Client: How does a binder grip a site made of methionine-rich strands and small loop residues, with only scattered charges? The target is the copper chaperone PCu(A)C from Sphingomonas sp., and I have a 75-residue minibinder.

Target: MTRNILFLAPILLLSACHTRSSEPKVTEAWVRLPAVAGQPAAAYFTIHGGRSAEKLVRMESALATKTEMHQSMAGMQGMTTMAPLDHVDVPARGTITFKPGGNHAMLIGLDPVVRPGTAVPLRFGFADGTTTEAEAKSVSAGGDAPY

Starting binder: SLEEKLAKLSPELRQEILDAIRDLERHLKREGFSKAEQRRLVQQMRDTIDEALDVVPPEKFSEQLEIRHWSFMNQ

In silico complex, binder last:
């Protein structure tokens, strides 16, 4: 009878290990919906680095078919353009902000159920296999940023 | 029409929009698209800009323009 209790001990040890780690976190997540249906949406957020330096390599949402990370750049003749980001370096205990005019994540094929006010789940994948999640507030194309 | 809406914008935003459209035109020509495809895609970009100007205020339009330009440059 005491042998069945011993099979539960590994679960408790995993919980203890997690409480001692400081992992990256995402706050102030929001999505600007496209003005024209079928166009990409843009996601913005703040990443707070954990104990170790990390590389953000993937972002996804259950409500989008694809995501891509981009940065705004000054293009030829002063026009703003986008360059793809394969990864984003997140310093240990540092802060990285995606905002209009800077880095952003494109949500392609966003589910039409999403309307202003709909929570959009975002999942963030790091090069070391770490993941974190955030809920994004959606706003209309002409609306104010919620943060 | 887009031309009428553009005329009401600040000179800076109007030029930004026109530059984005012109950049798409140059890109499609460089990539070897047929003239018919060039006209179609440029008109589609113009039509989406026209529609967006009805719902996105000028001070927020550069973000939308950047995303649209990227969409058309990458399909």
């Amino acid at each position: 009878m005491t042998r069945n209790i011993l099979f539960l001990a590994p679960i408790l040890l995993l919980s203890a290990c997690h409480t001692r780690s400081s992992e990256p976190k995402v706050t102030e997540a929001w999505v600007r919906l496209p003005a024209v249906a079928g166009q990409p949406a843009a996601a913005y957020f703040t990443i707070h680095g954990g104990r170790s330096a990390e590389k953000l390599v993937r972002m996804e949402s259950a409500l989008a078919t694809k995501t891509e990370m981009h940065q705004s750049m000054a293009g030829m003749q002063g026009m703003t353009t986008m360059a793809p980001l394969d990864h984003v370096d997140v310093p240990a205990r540092g802060t990285i902000t995606f905002k209009p005019g800077g880095n952003h994540a494109m949500l392609i094929g966003l589910d039409p159920v999403v309307r202003p006010g709909t929570a959009v789940p975002l999942r963030f994948g790091f090069a070391d296999g770490t993941t974190t999640e955030a809920e994004a507030k959606s706003v209309s194309a002409g609306g104010d940023a919620p943060y | 029409s887009l031309e009428e809406k553009l005329a009401k914008l600040s000179p800076e935003l109007r030029q930004e929009i026109l530059d984005a459209i012109r950049d798409l035109e140059r890109h499609l020509k460089r990539e070897g698209f047929s003239k018919a495809e060039q006209r179609r895609l440029v008109q589609q970009m113009r039509d989406t800009i026209d529609e967006a100007l009805d719902v996105v205020p000028p001070e927020k339009f550069s973000e939308q323009l950047e995303i649209r330009h990227w969409s058309f440059m990458n399909q």

Consultant: Such a surface calls for close nonpolar packing, with partners for any polar groups that get covered. All structures and binding changes here are computed, not measured. Each mutant is compared with the baseline, the best design so far.

Client: Is binding gained or reduced with E63S/E66K?

Consultant: Greatly reduced, by prediction, and no reliable pose emerges. On binder helix 4, E63 forms a salt bridge with target R32 and a hydrogen bond to Y44, while E66 hydrogen-bonds to target S72. Serine is probably too short and lysine reverses the charge, but their effects can't be separated.

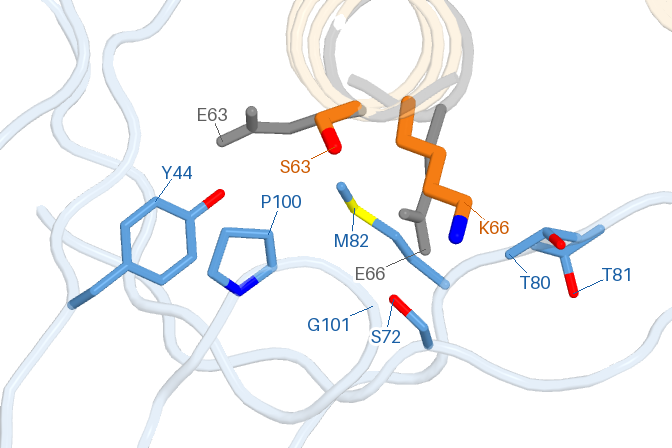
E63S/E66K laid onto the earlier pose near target R32's neighbouring residue Y44 and S72, with old side chains gray, new ones orange and target residues blue. The close-ups each come from a single predicted structure, whose polar contacts are dashed; the description keeps to bonds found in a majority of the models.

Client: True or false: I67A would boost affinity.

Consultant: False; predicted affinity plunges, and the pose becomes uncertain. I67, on helix 4, rests against the target's P40, M82 and M106. Alanine presumably leaves that greasy patch unfilled.

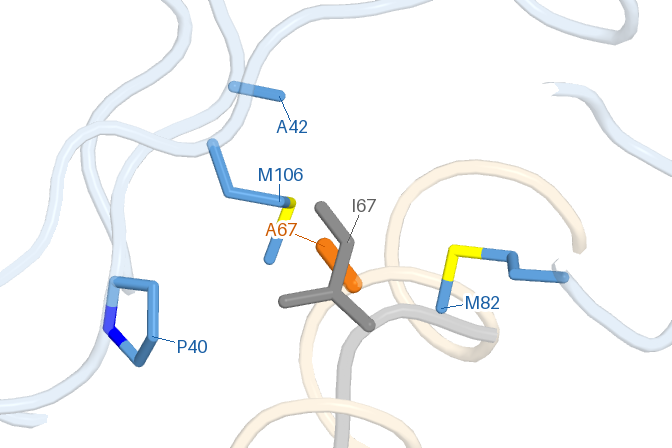
I67A with target P40, M82 and M106.

Client: Is Q64I tolerated without loss of affinity?

Consultant: No, the prediction is a loss, with no trustworthy pose. Q64, on helix 4, only grazes the target around R32 to A35. Those light contacts explain little, though isoleucine can't hydrogen-bond as the amide can.

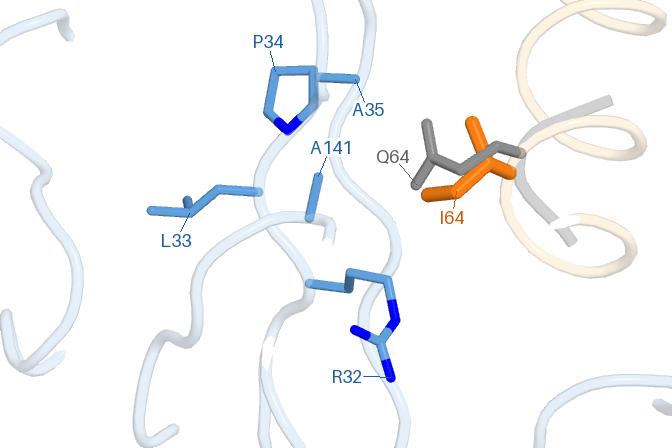
Q64I with target R32, P34 and A35.

Client: Will the target be bound less tightly after S71V?

Consultant: No, more tightly, as modelled. Serine on helix 4 just brushes target Q39 and P40, whereas valine settles against P40. A nonpolar side chain plausibly suits the proline ring better. S71V joins the baseline.

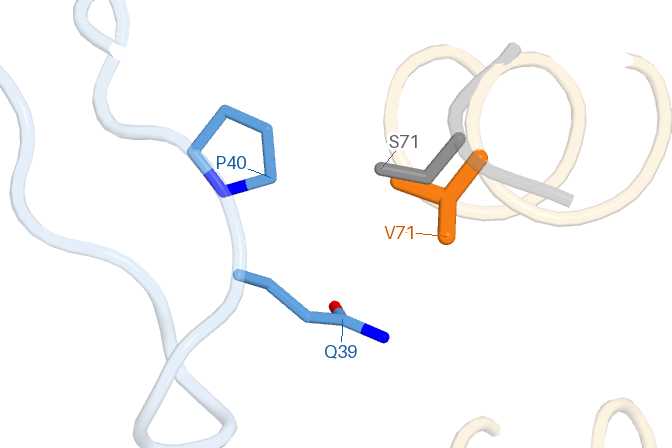
S71V with target Q39 and P40.

Client: Briefly: K60W/E66F and binding?

Consultant: Predicted to impair it severely, leaving the pose unresolved. K60, on helix 4, pairs with target D144 and lies along G142 and G143. These aromatics can replace neither that salt bridge nor E66's bond to target S72. Either swap could be responsible.

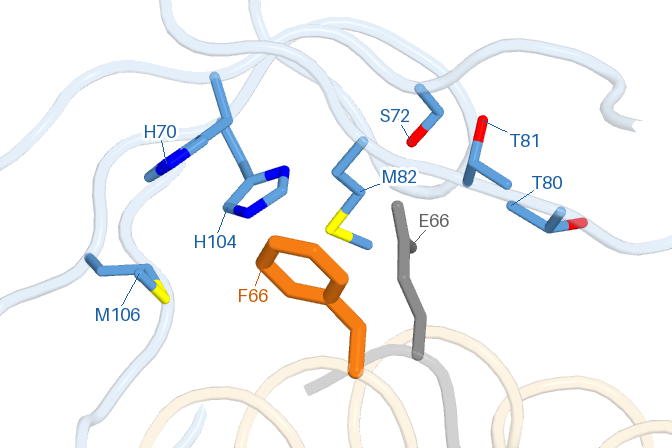
E66F with target S72, T80 and M82.

Client: Is the interaction likely to be reinforced by V55I/E63R?

Consultant: No, likely badly undermined, and no dependable pose is found. V55, on helix 3, meets target A35, where isoleucine might crowd. Arginine at 63 would face the target's R32 with like charge. Repulsion is a reasonable suspect, but neither swap is isolated.

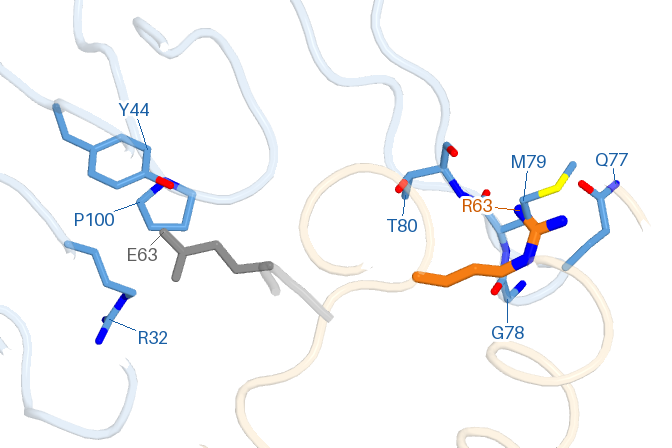
E63R laid onto the earlier pose, with target R32, Y44 and P100.

Client: Is binding gained or reduced with S62K?

Consultant: Gained, the prediction says. S62, on helix 4, has no lasting target contact, and the longer lysine just reaches target T80. Reach may help, though so faint a touch is a thin explanation. The baseline takes S62K.

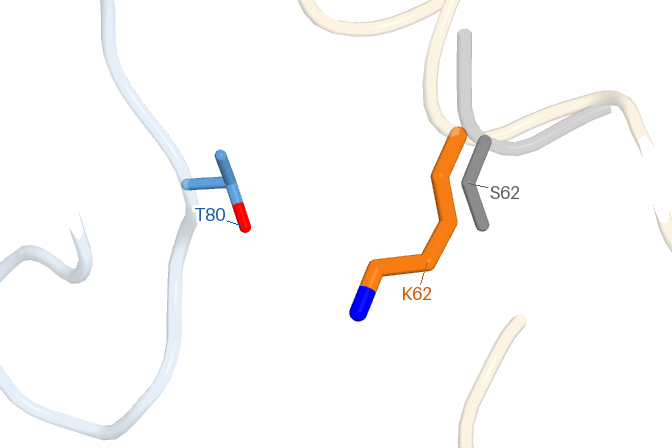
S62K with target T80.

Client: True or false: L13V/D19E would raise affinity.

Consultant: False; computed affinity goes down. Both sit on helix 2, and position 13 stays off the target. D19 skims target Q77 and M79, while E19 skims only M79. Binder R68 also loses its packing on target V36. The smaller valine might loosen the binder's own fold, but that is conjecture.

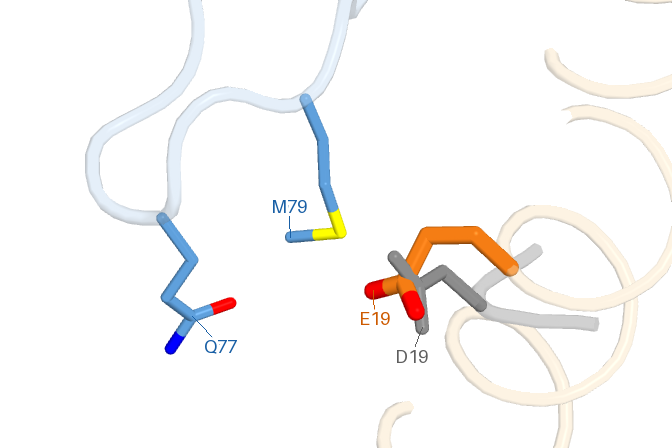
D19E with target Q77 and M79.

Client: Is Q15R tolerated?

Consultant: Yes, with predicted affinity about unchanged. Neither residue at this helix 2 position keeps hold of the target, so the added charge apparently finds no partner. The baseline keeps Q15.

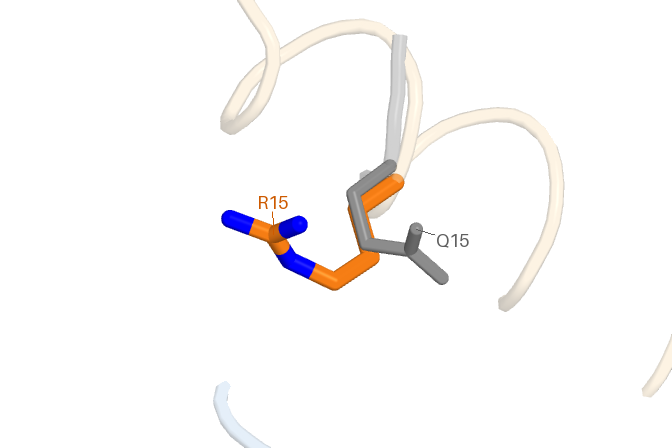
Q15R, with no target residue close enough to draw.

Client: Will the target be held less tightly after H69F?

Consultant: Yes, far less tightly, in the prediction. Histidine on helix 4 lightly touches target M79 and T81. Phenylalanine packs against M79 and binder W70 gains target I108, while binder R68 loses target V36. The contacts don't account for so large a drop, and extra packing is evidently no guarantee.

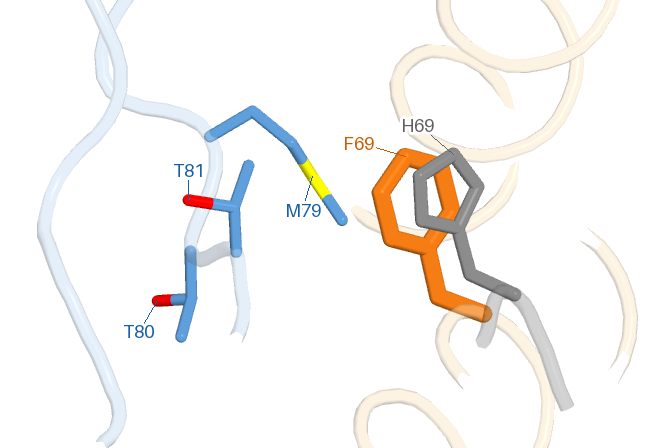
H69F with target M79, T80 and T81.

Client: What does D19E/Q44E do to binding?

Consultant: It is predicted to improve it. E19 now lies against target Q77 and M79, which aspartate only skims, and binder E66 gains packing on target S72 and T81. Position 44, on binder helix 3, stays clear of the target. Glutamate's length may help, but D19E also appears in the weaker L13V mutant, so the credit belongs to the pair. Both carry forward.

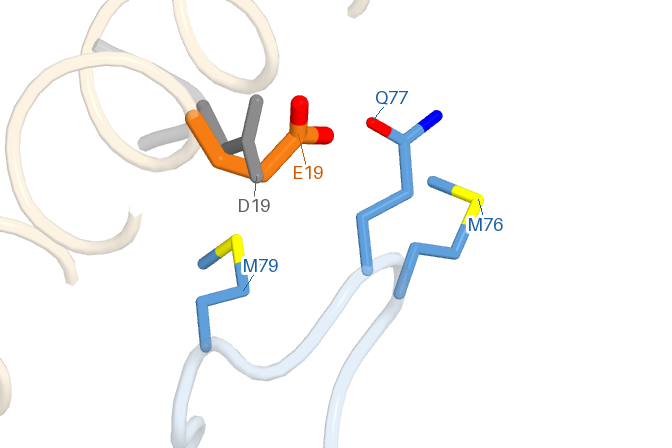
D19E with target M76, Q77 and M79.

Client: Is Q43R likely to reinforce the interaction?

Consultant: No, it is likely left as is. This helix 3 position makes no sustained target contact with either side chain, which fits the flat result. The baseline stands.

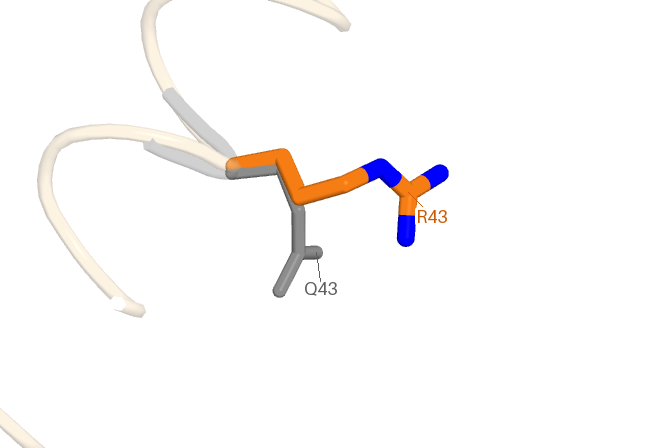
Q43R, with no target residue near enough to show.

Client: Does D23E gain or lose binding?

Consultant: It loses, as computed. Both acids on helix 2 rest on target M79. Binder E16 gains a hydrogen bond to the target's T80 backbone, but E19 loses its packing on target Q77, and E66 its packing on S72 and T81. The extra methylene may nudge those neighbours out of place.

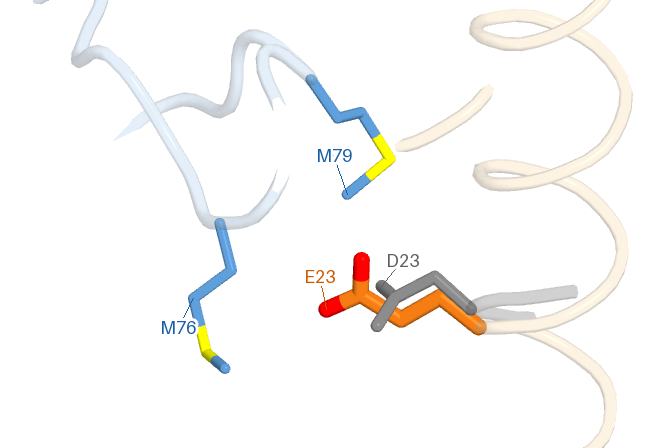
D23E with target M76 and M79.

Client: True or false: D23E/D47E would boost affinity.

Consultant: False; modelled affinity falls. E23 still meets target M79, and binder E66 again gives up packing on target S72 and T81. Position 47, on helix 3, stays out of contact, so this looks like the D23E penalty, unrescued.

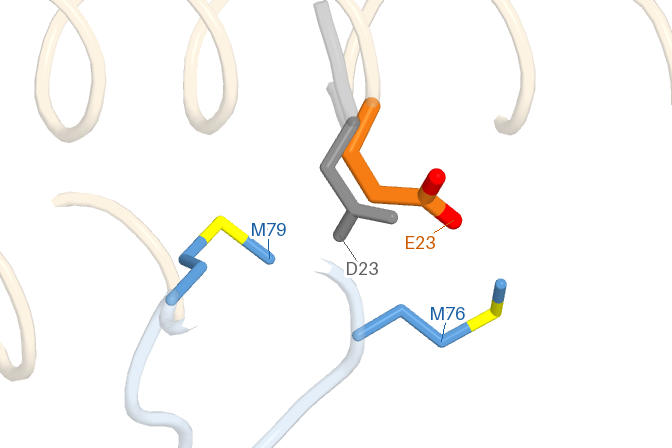
D23E in the double mutant, with target M76 and M79.

Client: Is Q15R tolerated on the present baseline?

Consultant: Yes, expected affinity stays about level. Arginine now brushes target Q77, where glutamine has no steady contact, but that seems too little to matter. The baseline is unchanged.

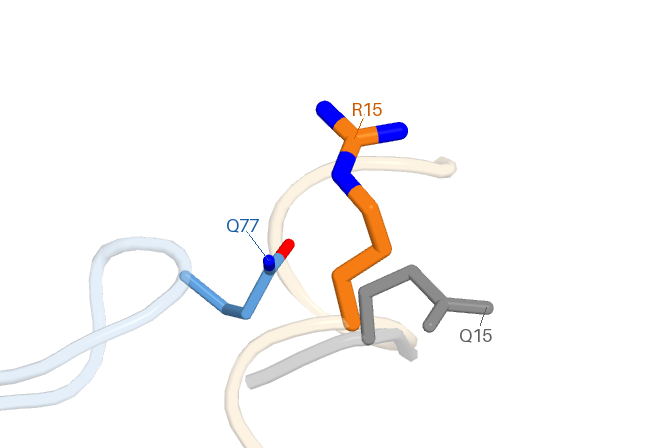
Q15R with target Q77.

Client: Will the target be bound less tightly after Q15R/R68I?

Consultant: No, it is predicted to be bound much more tightly. R68, on helix 4, packs against target V36 and hydrogen-bonds to Q39; isoleucine merely grazes Q39. Meanwhile binder Q64 gains packing and a backbone hydrogen bond at target A35, and E63 gains packing on target R32. R15 still only brushes target Q77. Since Q15R alone is neutral, R68I probably drives the gain, perhaps by letting the helix seat closer. Both swaps are kept.

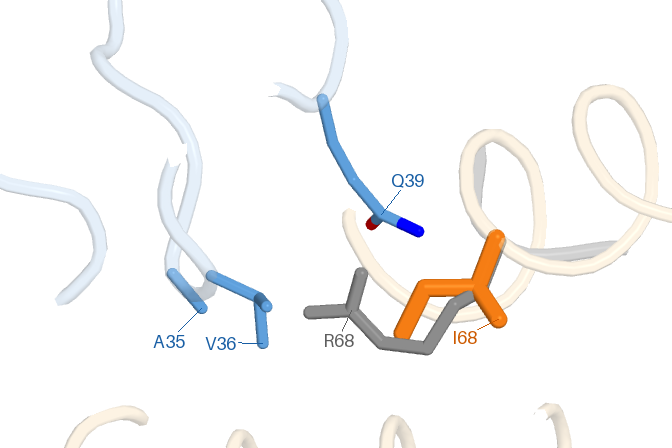
R68I with target A35, V36 and Q39.

Client: Which design comes out best overall?

Consultant: That one, carrying Q15R/D19E/Q44E/S62K/R68I/S71V. It has a confidently modelled interface and is predicted to bind far better than the start.

Final binder: SLEEKLAKLSPELRREILEAIRDLERHLKREGFSKAEQRRLVQEMRDTIDEALDVVPPEKFKEQLEIIHWVFMNQ

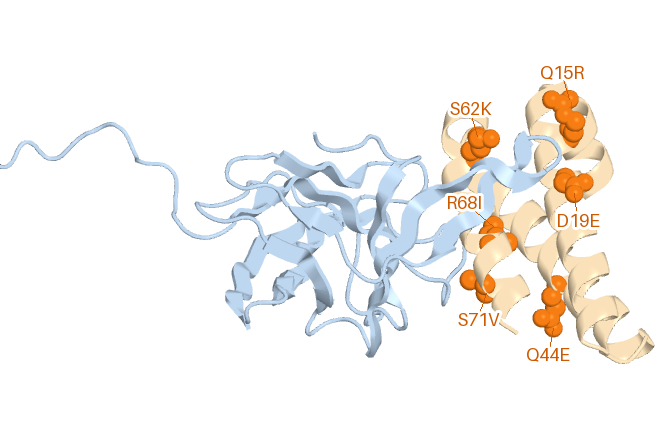
The final complex, target pale blue and binder pale orange, with side chains that differ from the start as orange spheres.

Client: So what does this target want?

Consultant: The predictions favor an interface carried by helix 4. Keep substantial nonpolar side chains, I67 and V71, against target P40, with I67 also covering M106. W70 covers target H70, M82 and M106, though it is never varied.

Around these, they favor matched polar groups: E63 for target R32 and Y44, E66 for S72, and K60 for D144, each changed only in double mutants. Binder Q64 and K62 bond to the target's backbone at A35 and G78 in the final model. Target M79 is cradled by helix 2, preferably with the short D23, and by H69.

Avoid shrinking 67, putting isoleucine at 64 or phenylalanine at 69, lengthening 23, or discarding those charged partners. At 68 the predictions favor compact isoleucine over arginine, even though arginine touches more of the target.